Improving a minibinder against a Moorena acyltransferase

The target is an acyltransferase from an unclassified Moorena, or possibly one domain of it.

Target sequence: MRCTRCHIQTHPGSSITIGNGTRIHTRSEVKGDVAIGNSVCCAANVFISSGRHMYDYVPELTINEQDQKYLEDHGKNYSNPIVISDNCWLGINVVVTEGITIGSGCVIGANTVATKNIPPYSVAGGVPAKVLKKRLP

Starting minibinder: SDKFDYFEIMELEFELEEEADELMEKYFSDKKNEEKAEELYEEFMEEFGEASQKLFEEFIENGDEADKEFIEEFREIFRKFMEKLLSL

Here is the predicted structure of the unmutated complex.
């Protein structure tokens, strides 16, 4: 694994695994509970986070108060694990949100926000991401 | 005309991203105009993002082959960034 000026951060009770041959380029962030497979290429400024703010937990509270209340109620910060399978290509400025799996051999275009699972061997793009075509079966 | 594999052009994009980052590190050793330098870098990243998105759209429509014009665009964006940064 090669990470050039990128930020990799876990939380208590979470883990980050990154497979062999995976490259994560400058200003990219990998946060929380994330499994990245082998031979994955992340371009610059890719954001992968298994967490989010709890803006919808107790709406009458401020965002910070909701996050704190969630922590008090559950004993840990919110996290929904992310899996990025082997041989994926994530373009520049891609965002991967909590709880999704990107299947093997996917190409995720520049500036994409992935919010739902992406099947293996897909070419996906857009905000939110949609499967635009398939690669080899 | 010269055609290039989408993934070969993405490798060039990665190389130029790394070179831009190295230029920023070298520039900050001088500690002049740091705010402006960061603004230039953000413009570079935005332009690279736009160019990479065009390349991706070409990949969607035409498969793995892309015109050498994408290589020229990435290099021109990088050259422009370098010239502006070094002029600070």
């Amino acid at each position: 694994m090669r990470c050039t000026r990128c930020h990799i951060q876990t939380h208590p009770g979470s883990s980050i695994t990154i497979g062999n041959g995976t490259r994560i380029h400058t200003r990219s962030e990998v946060k929380g509970d994330v499994a990245i497979g082998n031979s994955v290429c992340c371009a610059a400024n890719v954001f992968i986070s298994s967490g989010r703010h709890m803006y919808d937990y107790v709406p009458e509270l401020t965002i910070n108060e909701q996050d704190q209340k969630y922590l008090e109620d559950h004993g840990k910060n919110y996290s929904n694990p992310i899996v990025i399978s082997d041989n994926c290509w994530l373009g520049i400025n891609v965002v991967v949100t909590e709880g999704i799996t990107i299947g093997s051999g996917c190409v995720i275009g520049a500036n994409t926000v992935a919010t739902k699972n992406i099947p293996p061997y897909s070419v996906a793009g857009g905000v939110p991401a949609k499967v635009l075509k398939k690669r080899l079966p | 005309s010269d055609k290039f594999d989408y993934f070969e052009i993405m490798e060039l994009e990665f190389e130029l991203e790394e070179e831009a980052d190295e230029l920023m590190e070298k520039y900050f050793s001088d500690k002049k105009n740091e705010e402006k330098a960061e603004e230039l870098y953000e413009e570079f990243m935005e332009e690279f993002g736009e160019a990479s998105q065009k390349l991706f759209e070409e990949f969607i429509e035409n498969g793995d082959e892309a015109d050498k014009e994408f290589i020229e665009e990435f290099r021109e964006i990088f050259r422009k960034f370098m010239e502006k940064l070094l002029s600070l």

All structures and binding effects below are computed predictions, and none has been measured.

1. Y6L/F7I/Y41H is expected to be a weaker binder than the starting design, which stays the current lead. Binder Y6 and F7 both lie against target V107, and F7 also meets W89. L6 has no lasting contact, I7 only grazes target R135, and H41 loses Y41's firm contact with target R27. Lost aromatic packing is a plausible cause, though the mutations cannot be separated.

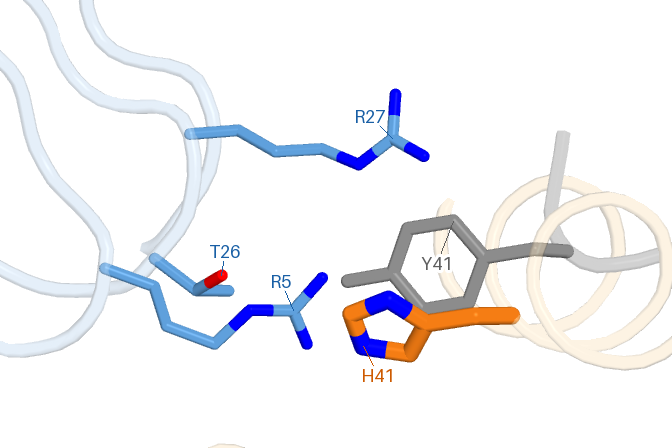
Y41H near target R5, T26 and R27, with the old side chain gray, the new one orange and target residues blue. These views use one predicted model apiece and draw its polar contacts as dashes; the text follows the consensus of the predictions, so the two can differ.

2. With E13Y/E42K/S52N/F56V, the modelled interface deteriorates sharply. No reliable placement of the binder emerges, so there are no new contacts to read. Of the replaced residues, only F56 is well engaged, lying across target G109, V123, A124, G125 and L132. That makes the loss of its ring the main suspect.

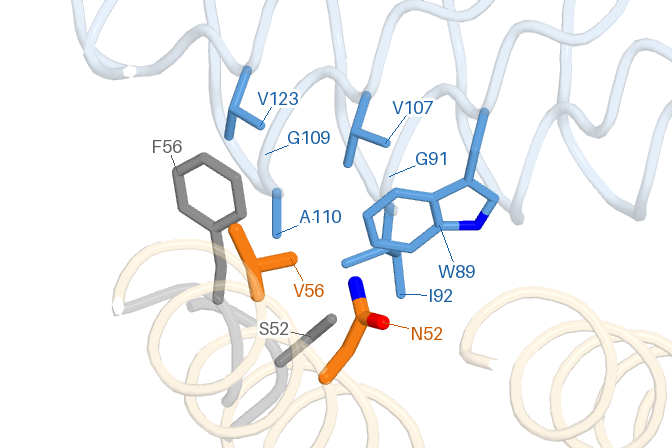
F56V and S52N with target I92, V107, G109, A110 and V123.

3. E13L is predicted to be neutral and is not kept. Binder E13 only skims target A43 and I92, and leucine makes no persistent contact. A hydrophobic side chain seems to gain little when it does not settle against the target.

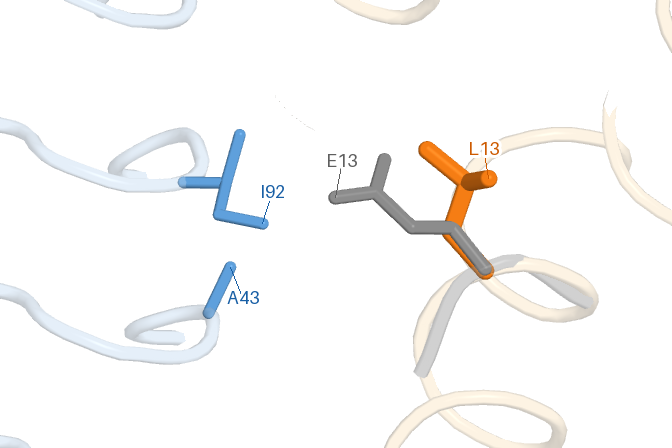
E13L beside target A43 and I92.

4. I60L leaves the modelled interface about as good as before, so I60 stays. Either isomer rests against target V123, L132 and K133, suggesting that this spot tolerates some variation in aliphatic shape. The backbone hydrogen bond from binder F59 to target K133 disappears at no evident cost.

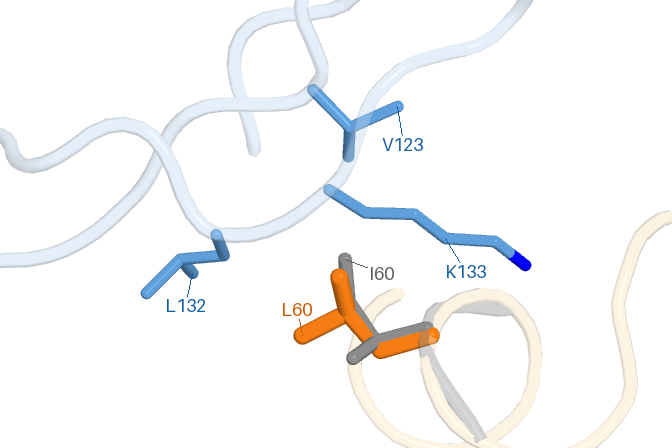
I60L with target V123, L132 and K133.

5. Y6R is predicted to destabilize the complex. The binder gives up tyrosine's contact with target V107 and puts a positive charge near target R135, while F59 loses its contacts with target V123 and K133. Charge repulsion and lost nonpolar packing probably both contribute.

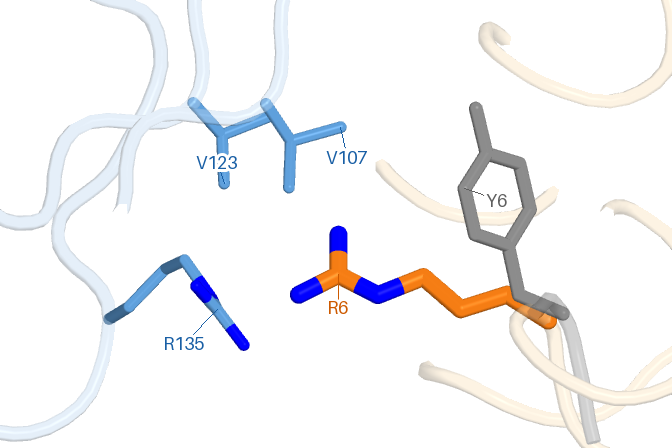
Y6R near target V107, V123 and R135.

6. F7L/E17L/M45Q is predicted to be deleterious. Binder L7 keeps only a faint contact with target W89 and leaves V107. L17 touches target A43, but its side chain cannot replace E17's hydrogen bond to the A44 backbone. Q45 trades methionine's packing against target A44 and I92 for a hydrogen bond to R27, which apparently does not make up for the combined losses.

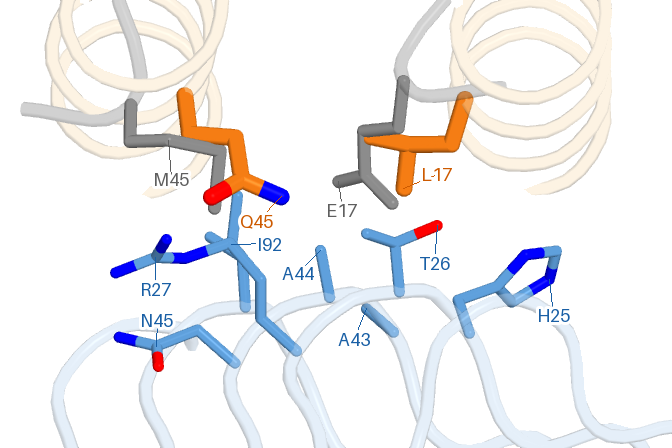
E17L and M45Q among target H25, R27, A43, A44 and I92.

7. The modelled interface deteriorates with E11Q/E17Q/E38D/Q53Y. Binder Q11 loses the salt bridge to target R23, and Y53 loses the hydrogen bond to target N111. Q17 preserves the bond to the target's A44 backbone, while D38 pairs with target R5 in place of R27. Positions 11 and 53 look the likelier culprits, although binder D21 also lets go of target R5.

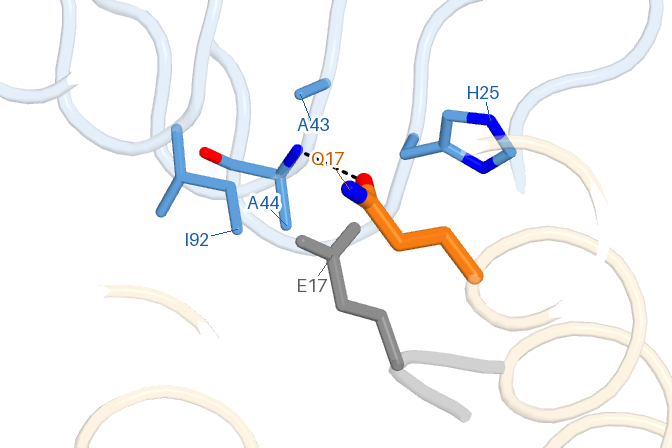
E17Q with target H25, A43, A44 and I92.

8. E11Q/E17M/Q53D/F56T is expected to be a much weaker binder. T56 merely brushes target G109 and A110, leaving the patch from V123 to L132 without its phenyl ring. The binder also loses the E11 salt bridge to target R23 and the E17 bond to the A44 backbone, though D53 still hydrogen-bonds to target N111. This again points toward F56 without isolating it.

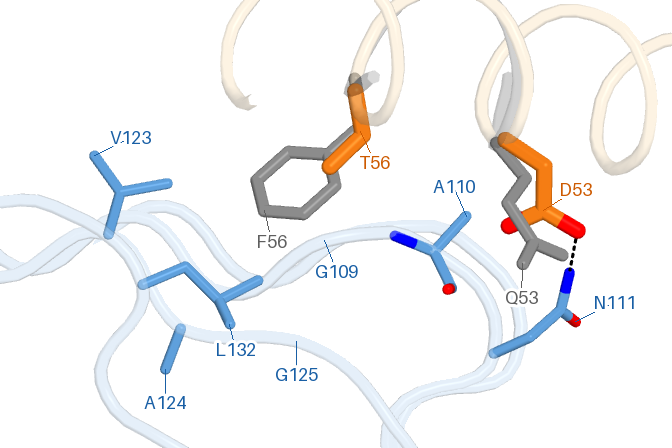
F56T and Q53D with target G109, A110, N111, V123 and L132.

9. E25D makes no appreciable difference to predicted binding and is dropped. The shorter acid stays against target R5 and adds a salt bridge to it. Binder D21 already pairs with that arginine, which may be why another partner adds so little.

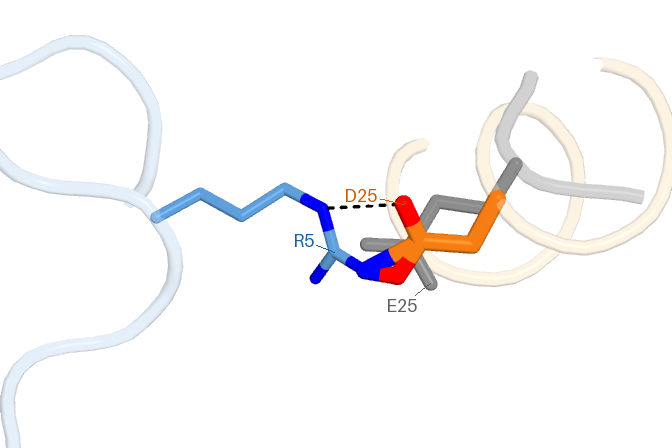
E25D next to target R5.

10. F14H is predicted to be neutral, so the starting design remains the current lead. Histidine keeps phenylalanine's contacts with target H25, C41, A43 and W89, losing only R23. The site appears to accept a smaller, more polar ring that covers much the same surface.

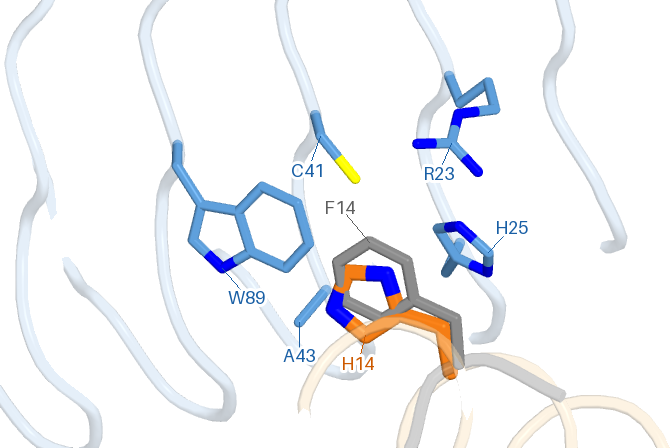
F14H with target R23, H25, C41, A43 and W89.

11. F48M is predicted to stabilize the complex and becomes the current lead. Both side chains make only glancing contact with target I92, so their contacts do not explain the gain. Flexible methionine might let the binder's helices settle differently, but that is conjecture.

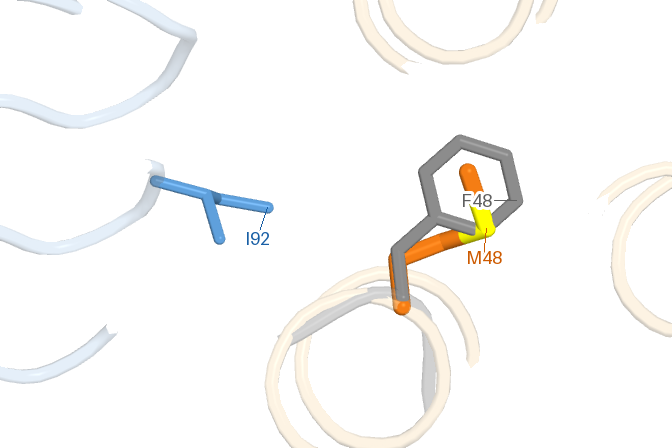
F48M near target I92.

12. D21N/S52H/F59Y is predicted to be strongly deleterious. In the current lead, binder D21 forms salt bridges with target R5 and R27. Neutral N21 keeps the hydrogen bond to target T26 but loses the charge pairing. H52 gains contact with target I92 and A110, while Y59 loses V107 and the backbone bond to K133. The missing charge is a likely contributor, though added bulk at 52 and 59 could also matter.

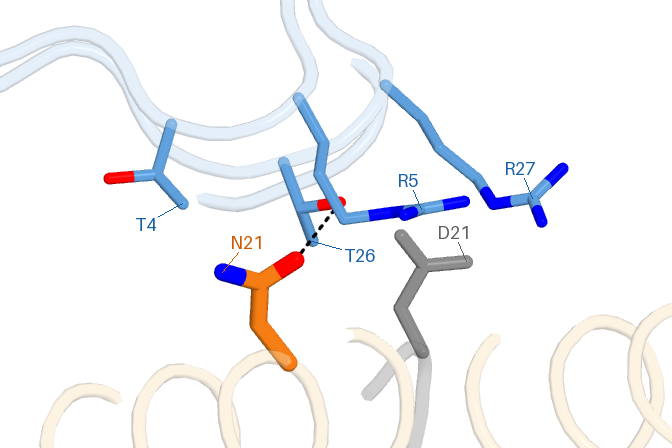
D21N among target T4, R5, T26 and R27.

13. E11D/E18N/M45Y is expected to bind more weakly than the current lead. Binder D11 keeps the salt bridge to target R23 but no longer reaches W89. E18 here engages target T4, R5, H25 and T26, whereas N18 retains just a hydrogen bond to H25. Y45 shifts from target N45 and I92 toward T26 and R27. The thinner network around position 18 may account for part of the decline.

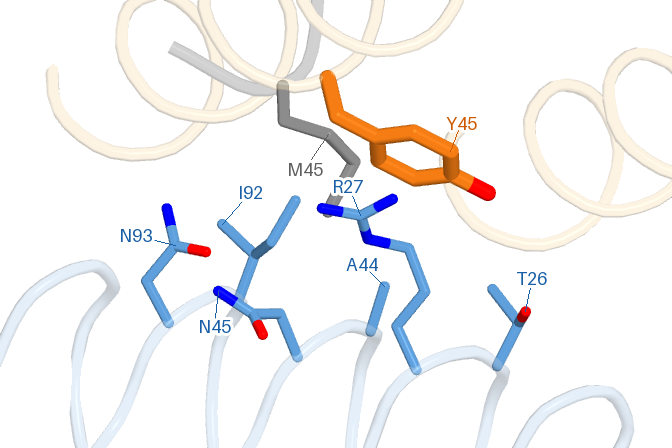
M45Y with target T26, R27, A44, N45 and I92.

14. The modelled interface improves with F14M/E18D/E50A, and all three mutations join F48M in the current lead. Binder M14 covers the same target residues as phenylalanine: H25, C41, A43 and W89. D18 gives up the salt bridge to target R5 but keeps hydrogen bonds to H25 and the T26 backbone, and binder D21 now lies against target R27. Position 50 stays peripheral. A closer fit is possible, but no mutation can be credited individually.

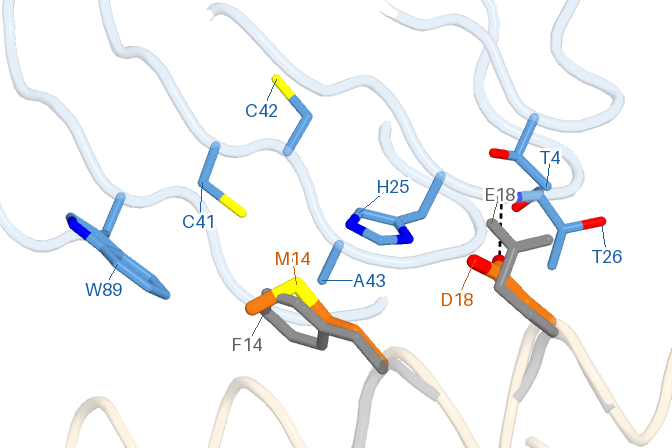
F14M and E18D with target T4, H25, T26, C41, A43 and W89.

15. D21E/Y41K/Q53F/G63P is predicted to destabilize the complex. The longer E21 keeps the salt bridge to target R27 but loses the one to R5 and the hydrogen bond to T26. K41 brings a positive charge close to target R27, and F53 cannot hydrogen-bond to target N111. P63, in a binder loop, remains marginal. Poorer electrostatics around the arginines is a reasonable reading.

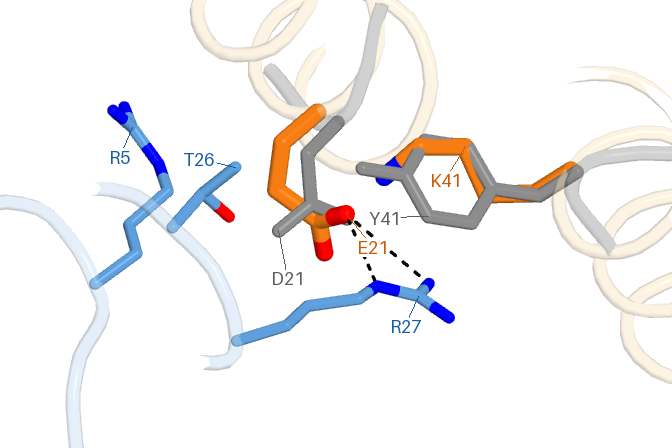
D21E and Y41K near target R5, T26 and R27.

16. E25Q/Y41M/M45L/E57Y is expected to be a stronger binder, and the whole set enters the current lead. Y57 reaches target L132, where glutamate had no stable contact. L45 leaves target A44 and I92 but stays against N45 and adds a backbone hydrogen bond to N93. M41 maintains contact with target R27, while Q25 gives up a salt bridge to target R5. The new contacts at 45 and 57 may supply the gain, though neither is tested alone.

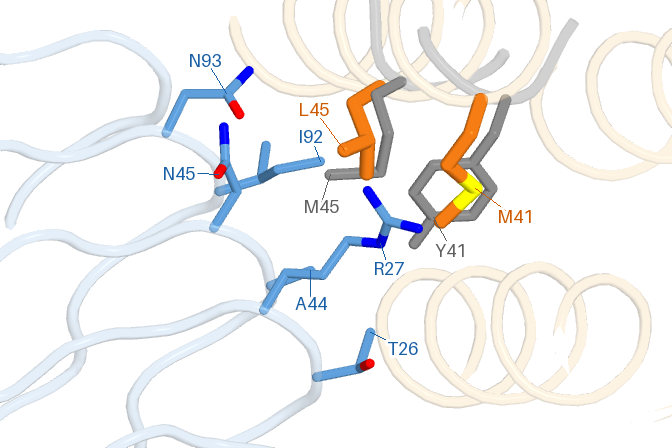
M45L and Y41M with target R27, A44, N45, I92 and N93.

17. With M10I/E11T/D18L/E22L, the modelled interface deteriorates. Binder I10 still meets target W89, but T11 loses the R23 salt bridge and most of its W89 contact. L18 loses the hydrogen bonds to target H25 and T26, and L22 makes no lasting contact. Leucine seems a poor match for the polar groups facing position 18.

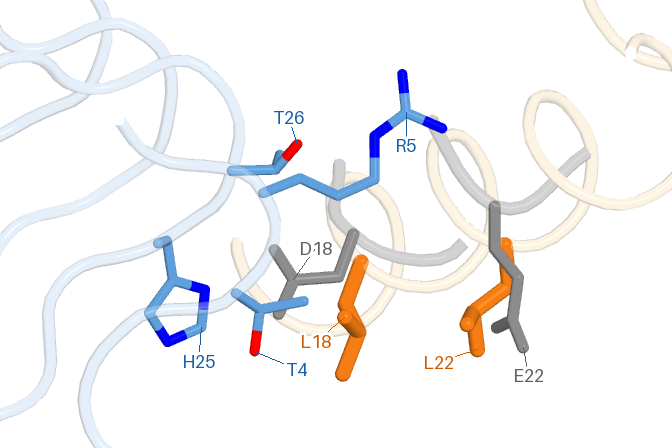
D18L and E22L near target T4, R5, H25 and T26.

18. E17D/Q53E/F56V/Y57F is predicted to be deleterious. Binder V56 retains only target G109 from phenylalanine's broad footprint. The shorter D17 loses the bond to the target's A44 backbone and the contact with I92, and F57 hardly reaches target L132. E53 gains a hydrogen bond to target N111, apparently too little to compensate.

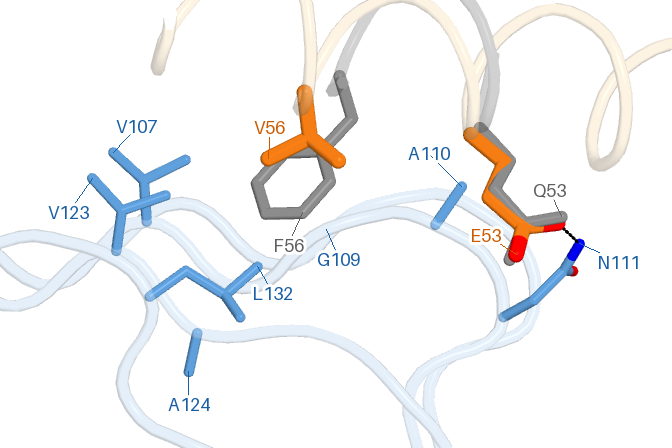
F56V and Q53E with target G109, A110, N111, V123, A124 and L132.

19. Predicted binding is essentially unchanged by E22D, and the current lead stands. Aspartate turns a fleeting contact with target R5 into a salt bridge. As with E25D, an extra partner for this arginine brings no clear benefit.

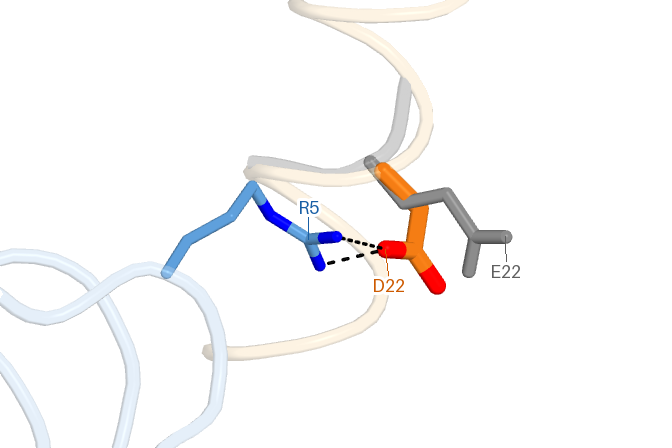
E22D beside target R5.

The best design overall is mutant 16, which carries F14M/E18D/E25Q/Y41M/M45L/F48M/E50A/E57Y. It has a confidently modelled interface and is predicted to bind far better than the starting design.

Final sequence: SDKFDYFEIMELEMELEDEADELMQKYFSDKKNEEKAEELMEEFLEEMGAASQKLFYEFIENGDEADKEFIEEFREIFRKFMEKLLSL

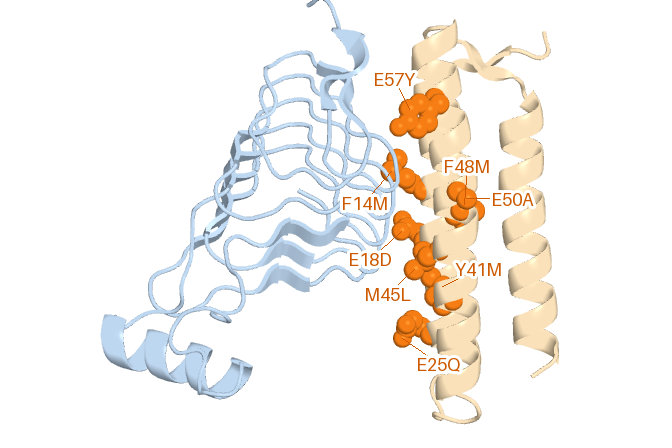
The final complex, with the target pale blue, the binder pale orange and side chains that differ from the start as orange spheres.

The predictions favor a binder that combines broad nonpolar packing with well-placed acids, although much of the evidence comes from combined mutations. On the second helix, they favor a large ring at 56 over target G109, V123, A124, G125 and L132, supported by F59, isoleucine or leucine at 60, and Y57. M41 against target R27, L45 against target N45 and the peripheral M48 complete the preferred set. On the first helix, Y6, F7 and M10 cover target V107 and W89, while methionine, phenylalanine or histidine can occupy position 14.

For the polar surface, the models favor binder E11 against target R23, E17 at the target's A44 backbone, D18 at target H25 and T26, and D21 between target R5 and R27, with binder E38 also pairing with R27. Length appears to matter as well as charge, since shortening 11 or 17 or lengthening 21 each comes with lost contacts.

The predictions argue against small side chains at 56, aliphatic replacements at 6 and 7, removing the acids at 11, 18 and 21, and placing positive charges near target R135 or R27. Extra salt bridges to target R5 from positions 22 or 25 are expected to add little.